# Reshaping a nanobody against ParB

The starting design was a nanobody modelled against ParB, a chromosome partitioning protein from Machinavirus.

Target sequence: MGTYREGPESTVTHRSHDYSVDALLDIAERHSLVQIPVSRIEWILNETTLDDERVKNADTDYPIIVLHEGSLYIVLDGAHRLAKAVAEGRDTIAAKILVPANLPKPVR

Starting nanobody: QVQLVESGGRLVQTGGSLRLSCAASGDLSSIAIMGWFRQAPGKEREFVAAIGWRGGRTYYADSVAGRFTISRDNAKNTVALQMNSLKPEDTAIYYCAAFGFSSSGRFKSYWGQGTQVTVSS

Co-folded model of the target and the binder:
């Protein structure tokens, strides 16, 4: 029963293009698991309100997907997992780091 | 979807001032933070300033702190960047950007097309 999914198949938006979360996960499987400092990627959460129950129930055993673009580290997938790590006071979180060239074909 | 349109970029002299504006339209419900990035020729795009969409907290890159001021006009859904004491190093294309998450936690980012700022010596 250990299938991980945060919800129905969905998309994220980057630079006004939509990307399938499933496609991002497929690409990320080929990338190394790393531990990234929470401080490098938490910046967006300061201004974000996320569902408390979904944060509480997030499973941080599944790595988040981070895009490294220019000077920014952007959480493409795993906002609730990141928020949980922050709330727990963790210094690092497991992630797969992509660069723009790694992004799949947008679905829109 | 969100559309961002920058305006105000032009040529100014060193020591001068300039005000950039960014108008946001569309479905703004997912936006948490809005701000400015810049890219000079041959360099990576870098953060300049940002403002929290609801709370108004401001953030500045060290290179512009004290010289630039970011603000928002809630009635017009606009964000402005007042740039004072301009230096040739501030020459770049300035991009407006908005970031946030949907109610289900899906990441969103939107960018404008950029406005050129040139600071002559």
């Amino acid at each position: 029963m250990g299938t991980y999914r945060e919800g129905p198949e969905s998309t994220v938006t980057h630079r006004s293009h939509d990307y399938s979360v499933d496609a991002l996960l497929d690409i990320a499987e080929r990338h190394s698991l790393v531990q990234i400092p929470v401080s490098r990627i938490e910046w967006i959460l300061n201004e974000t309100t996320l569902d408390d129950e979904r944060v509480k129930n997030a499973d941080t055993d599944y790595p988040i997907i981070v895009l490294h673009e220019g000077s920014l580290y952007i959480v493409l997938d795993g906002a609730h997992r990141l928020a949980k790590a922050v709330a727990e006071g963790r210094d690092t979180i497991a992630a797969k780091i992509l660069v723009p060239a790694n992004l799949p074909k947008p679905v829109r | 979807q969100v559309q961002l349109v920058e305006s105000g970029g032009r040529l100014v002299q060193t020591g001068g001032s300039l005000r950039l504006s960014c108008a946001a339209s569309g479905d703004l419900s997912s936006i948490a933070i809005m701000g400015w990035f810049r890219q000079a020729p041959g360099k990576e795009r870098e953060f300049v300033a940002a403002i929290g969409w609801r709370g108004g907290r401001t953030y500045y890159a060290d290179s512009v702190a004290g010289r630039f001021t970011i603000s928002r006009d809630n009635a017009k859904n606009t964000v402005a960047l007042q740039m004072n004491s301009l230096k040739p190093e501030d020459t770049a294309i300035y991009y407006c950007a908005a970031f946030g998450f949907s109610s289900s936690g899906r990441f969103k980012s939107y960018w404008g097309q950029g406005t050129q700022v040139t600071v002559s010596s």

Numbering runs sequentially along each chain, without an antibody scheme. The binder's CDR3 lay along the target's T13–S16 stretch, pairing backbones through F107 and S109, while its F101 rested on the target's I44, T48 and A79. CDR1 and CDR2 met the target's E47.

All structures and outcomes here were computed, and none was confirmed by experiment. Each round made replacements in the best binder so far, the template, and was compared with it.

## Round 1: R54H, R106H, S109L

Together, R54H, R106H and S109L lowered predicted affinity. The binder shifted pose, and although its H54 reached the target's E47, H106 lost the target's V12 and L109 gave up serine's hydrogen bonds to T13–S16. Losing that pairing plausibly hurt, but no replacement was isolated.

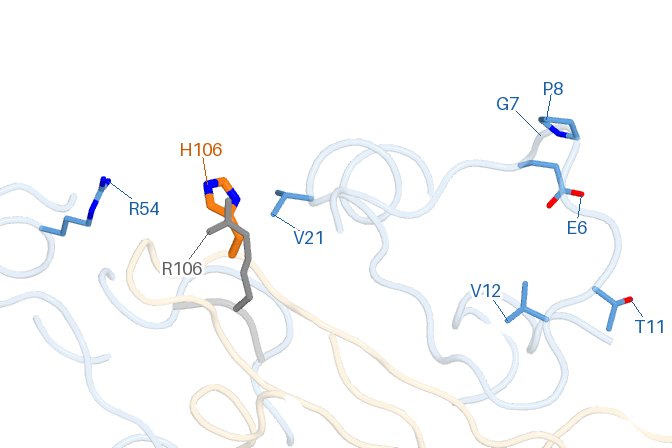
R106H, with the old side chain gray, the new one orange, and target residues including T11, V12 and V21 blue. These views use one predicted model apiece and draw its polar contacts as dashes; the text follows the consensus of the predictions, so the two can differ.

## Round 2: A32S

A32S, in CDR1, left predicted affinity about level. Serine kept alanine's contact with the target's E47 and added a hydrogen bond to T48, perhaps only repaying the cost of taking its hydroxyl out of water. The template stayed.

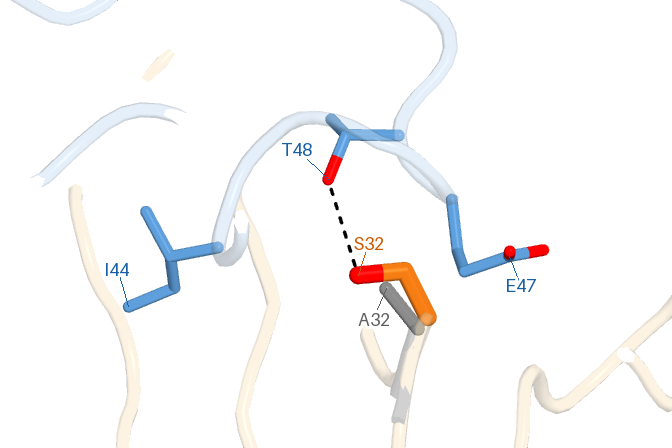
A32S near the target's I44, E47 and T48.

## Round 3: F107L

F107L, in CDR3, was predicted to stabilize the complex. Phenylalanine had packed against the target's I74 and L76. Leucine touched I44 and L76 and added a backbone bond to L76 alongside the existing one to T13. The binder's G105 also paired with the target's G78 and A79, suggesting that a smaller hydrophobic side chain let the loop settle closer. This became the template.

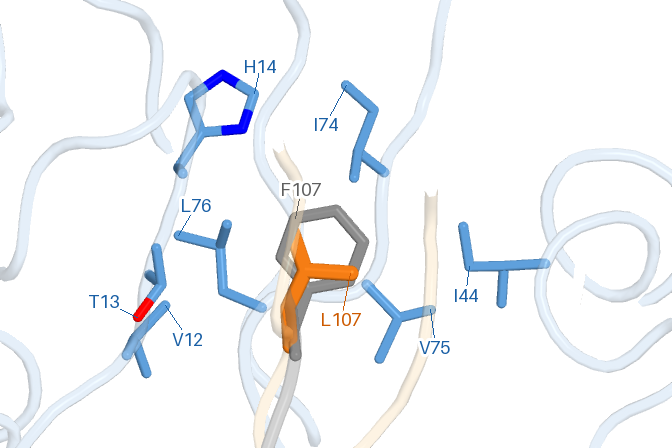
F107L among the target's T13, I44, I74 and L76.

## Round 4: S104H, R106Y, K108N

With S104H, R106Y and K108N, the design was less likely to bind, by the model. In the template, R106 formed a salt bridge with the target's D77 and hydrogen bonds to the backbone of E6 and E9. Tyrosine kept much of the packing but none of those bonds, a likely though unproven cause. H104 only grazed the target, N108 bonded to the target's T13 backbone, and all three were dropped.

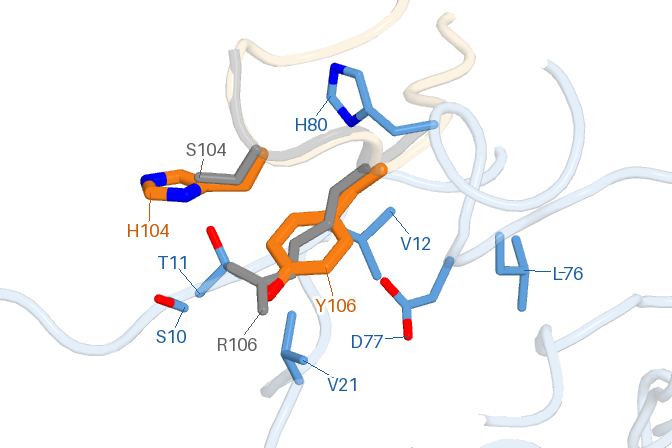
R106Y and S104H near the target's V12, V21, D77 and H80.

## Round 5: A32S

A32S, now on the template carrying L107, again made no clear difference to predicted affinity. Serine traded alanine's packing on the target's E47 for a hydrogen bond to T48, and was not kept.

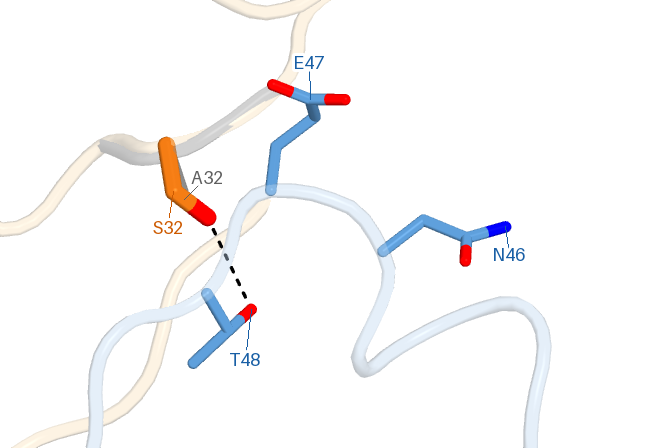
A32S beside the target's N46, E47 and T48.

## Round 6: S104N

S104N was expected to bind about as well as the template. Serine had touched the target's E9, whereas asparagine hydrogen-bonded to the target's R54. This apparently even exchange was not adopted.

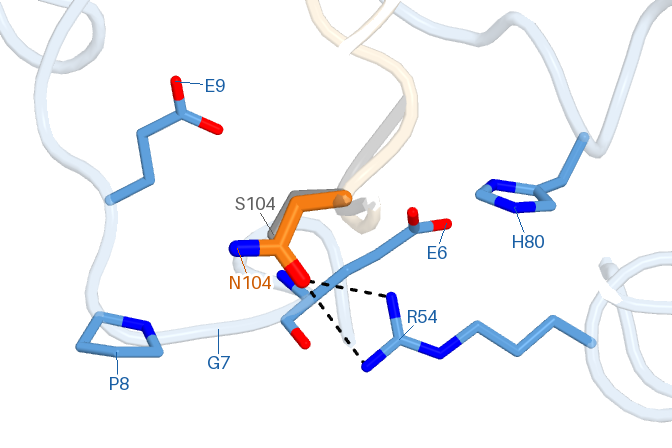
S104N near the target's E9, R54 and H80.

## Round 7: Y59D, S104R, S109N

Predicted affinity fell sharply with Y59D, S104R and S109N. The binder's D59 lost tyrosine's packing and hydrogen bond with the target's E47, and put a negative charge near that acid. R104 made only glancing contacts, close to the target's similarly charged R54, while N109 preserved the backbone pairing. Either charge could have contributed.

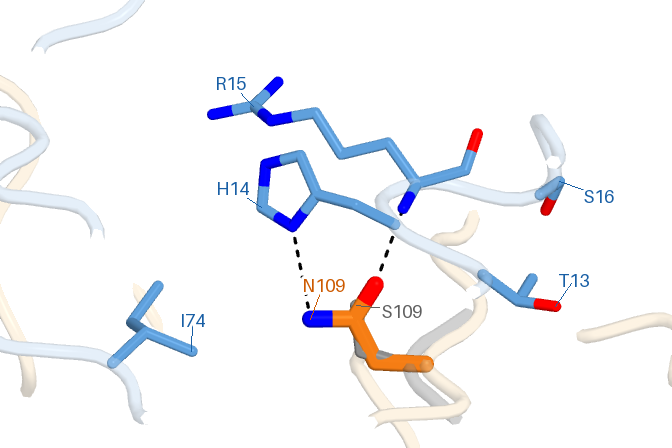
S109N along the target's T13, H14, R15 and S16.

## Round 8: A32S, F101Y, S104Y

A32S, F101Y and S104Y gave what was expected to be a stronger binder. Y101 kept phenylalanine's contacts with the target's I44, L45, V75 and A79 and added T48, to which S32 also hydrogen-bonded. Where serine had touched only the target's E9, Y104 spread across G7, P8, E9 and R54.

Since A32S alone had been neutral, broader packing by the tyrosines may explain the gain, though neither was tested separately. All three entered the template.

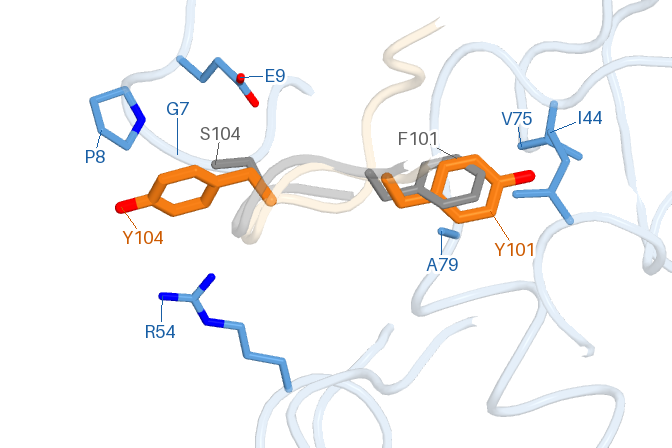
F101Y and S104Y with the target's G7, P8, I44, R54 and V75.

## Round 9: G100N

Predicted affinity rose with G100N, which was carried forward. Glycine had only brushed the target's I44, and asparagine merely brushed I44 and T48, so direct contacts did not explain the gain. Elsewhere, the binder's F47 and K108 gained hydrogen bonds to the target's S71 and T11. Replacing a flexible glycine may have steadied CDR3.

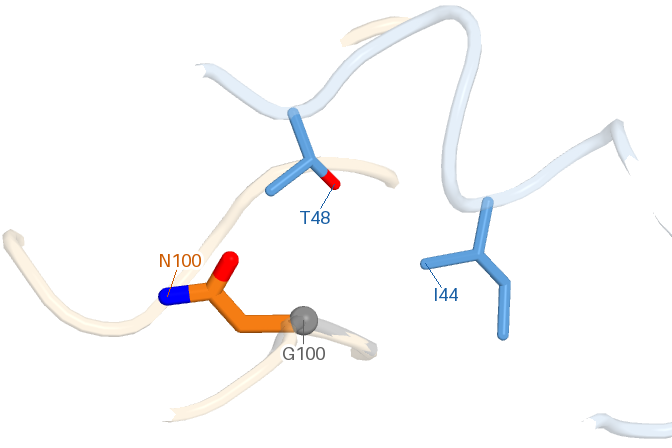
G100N near the target's I44 and T48.

## Round 10: S103Y

S103Y left the design about as likely to bind, by the model. Tyrosine kept the backbone hydrogen bond to the target's R54, added one to H80, and packed on D51 and R54. The extra contacts brought no evident benefit, so serine stayed.

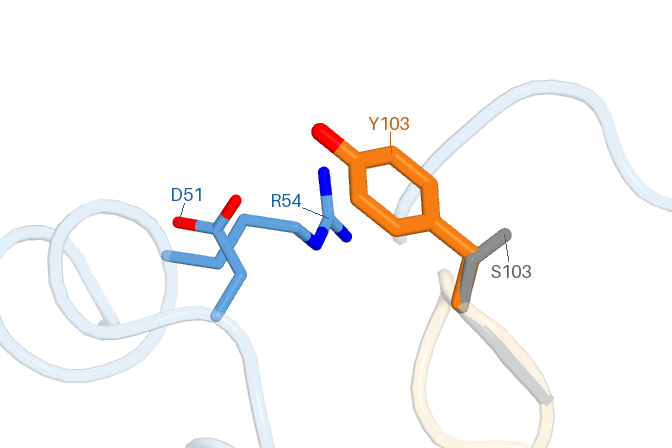
S103Y beside the target's D51 and R54.

## Round 11: S103V

S103V was predicted to destabilize the complex. The backbone bond to the target's R54 survived, but the binder's R106 lost hydrogen bonds to the target's P8 and S10. Because tyrosine had fitted, size was an unlikely cause; valine's branching next to the backbone may have disturbed the loop.

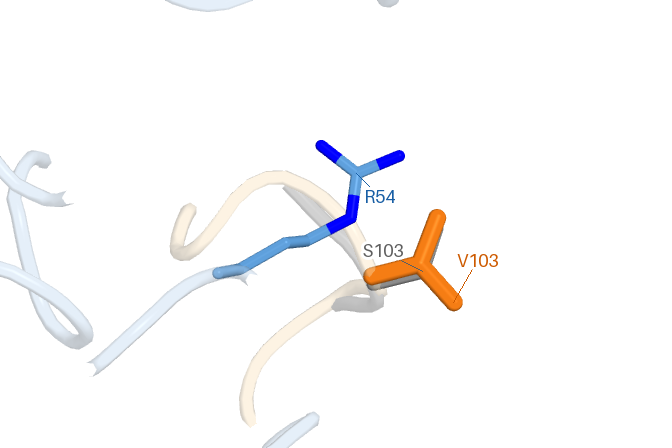
S103V beside the target's R54.

## Round 12: Y59R, S103Y, S109Q

Combining Y59R, S103Y and S109Q produced what was expected to be a weaker binder. R59 left the target's E47 for W43, and Y103 again packed on D51 and R54. Q109 kept the backbone pairing but lost serine's hydrogen bond to the target's H14. S103Y alone had been neutral, pointing to the other replacements or their combination.

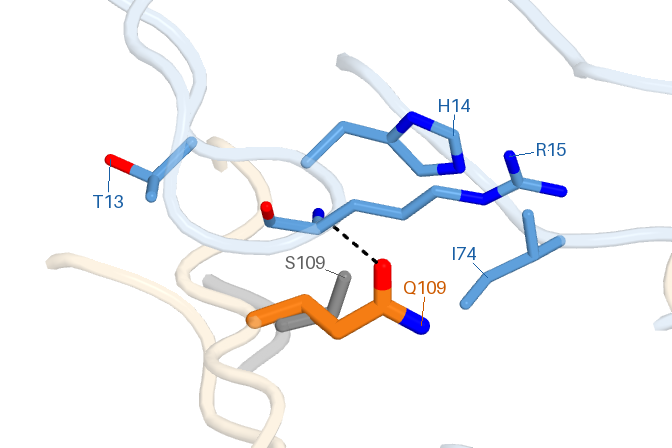
S109Q beside the target's T13, H14 and R15.

## Round 13: R106K

Predicted affinity held steady with R106K. Lysine lost arginine's bonds to the target's P8 and S10 but kept the bond to E6, the packing on V12 and V21, and the D77 salt bridge. A long, positive side chain seemed to suffice, though the template retained arginine.

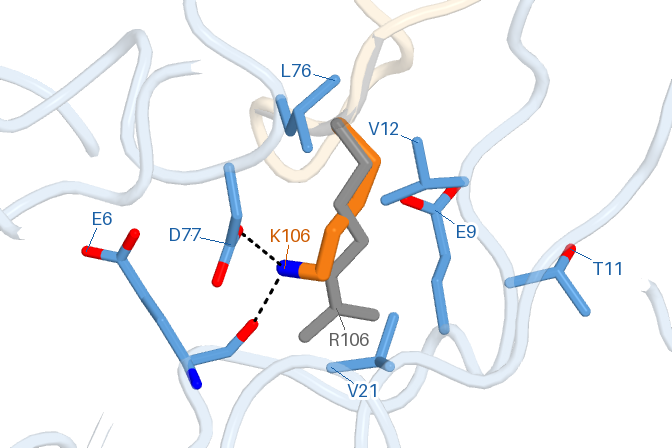
R106K among the target's E6, V12, V21 and D77.

## Round 14: Y59R

Y59R alone had little effect on the predicted stability of the complex and was not kept. Arginine made no lasting contact, so tyrosine's hydrogen bond and packing with the target's E47 appeared dispensable. That shifted suspicion in round 12 toward S109Q or the combination.

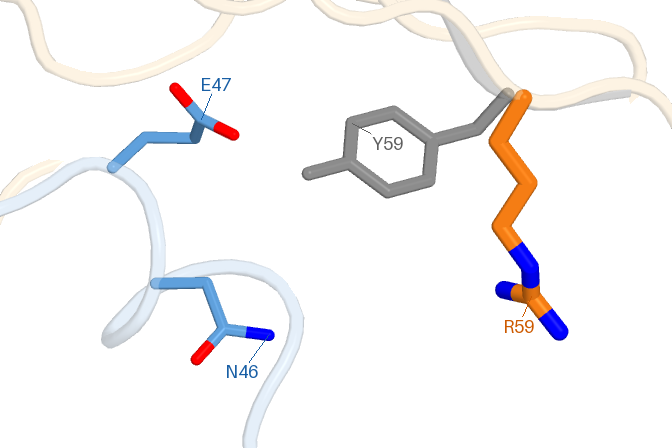
Y59R near the target's N46 and E47.

## Round 15: S32H

S32H made the design far less likely to bind, by the model. Histidine touched the target's T48 and T49 but lost serine's E47 contact and T48 hydrogen bond, and the binder's F99 came off the target's W43. Alanine had managed without that bond, so the ring's bulk was the likelier problem.

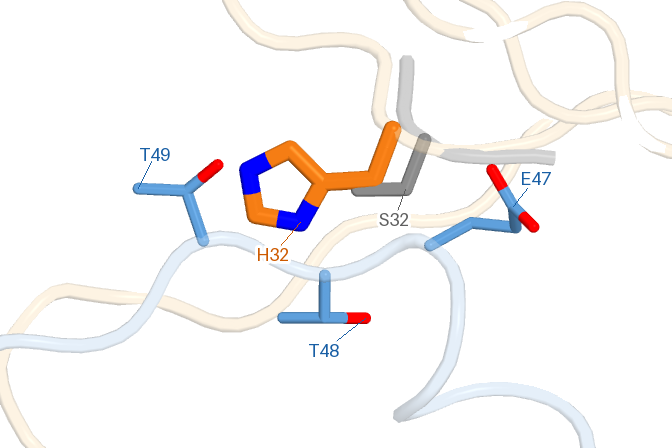
S32H near the target's E47, T48 and T49.

## Round 16: K108F

K108F lowered predicted affinity. Lysine had hydrogen-bonded to the backbone of the target's T11, whereas phenylalanine scarcely reached T13, and neighboring L107 lost the target's H14. The ring seemed to find no hydrophobic surface to make up for these losses.

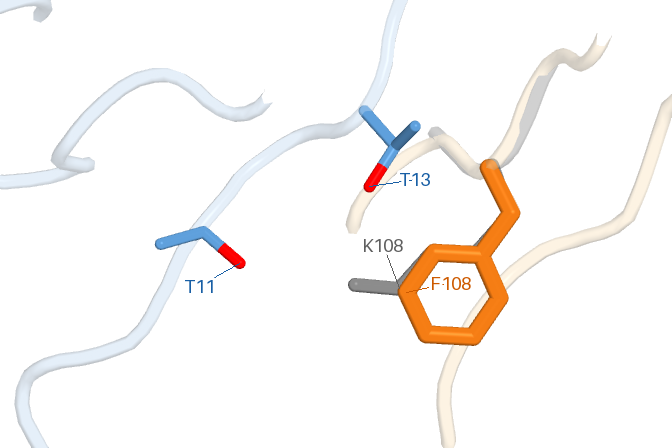
K108F beside the target's T11 and T13.

## Round 17: Y101W

Y101W was predicted to destabilize the complex. Tryptophan gained the target's I74 and a hydrogen bond to the V75 backbone, but lost packing on L45 and V75. The binder's S32 lost its hold on E47 and T48, and F99 left W43, suggesting that the larger ring displaced its neighbors.

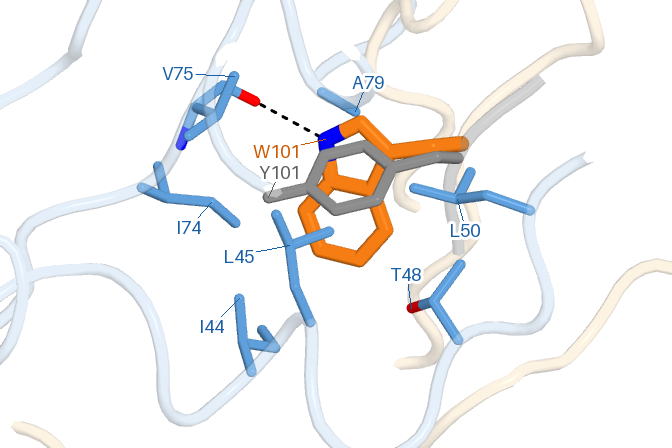
Y101W among the target's I44, L45, I74, V75 and A79.

## The final design

The best design was the template from round 9, carrying A32S, G100N, F101Y, S104Y and F107L. Its predicted affinity was far above the starting design's, and its interface was modelled with confidence.

Final nanobody: QVQLVESGGRLVQTGGSLRLSCAASGDLSSISIMGWFRQAPGKEREFVAAIGWRGGRTYYADSVAGRFTISRDNAKNTVALQMNSLKPEDTAIYYCAAFNYSSYGRLKSYWGQGTQVTVSS

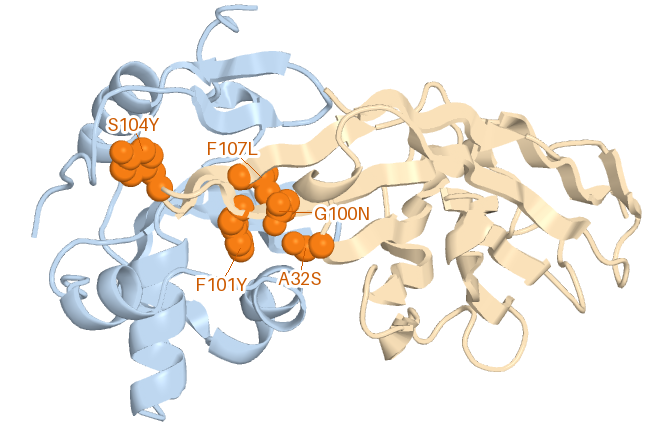
The final complex, with the target pale blue, the binder pale orange and the changed side chains as orange spheres.

## What this target wants

The predictions favored a CDR3 whose backbone bonded to the target's T13–S16, L76, G78 and A79 through binder positions 105, 107 and 109. Leucine beat phenylalanine at 107, and asparagine beat glycine at 100. Serine remained the safest choice at 109, although alternatives were tried only in combinations.

Around that backbone, the model preferred arginine or lysine at 106, facing the target's D77, and lysine over phenylalanine at 108. A single aromatic ring suited 101, against the target's I44, L45, V75 and A79, and the best design paired tyrosine there with tyrosine at 104, over the target's G7, P8 and R54. Position 32 called for something small, alanine or serine.

The replacements to avoid, by these predictions, were histidine at 32, tryptophan at 101, valine at 103 and phenylalanine at 108, with aspartate at 59 also suspect beside the target's E47.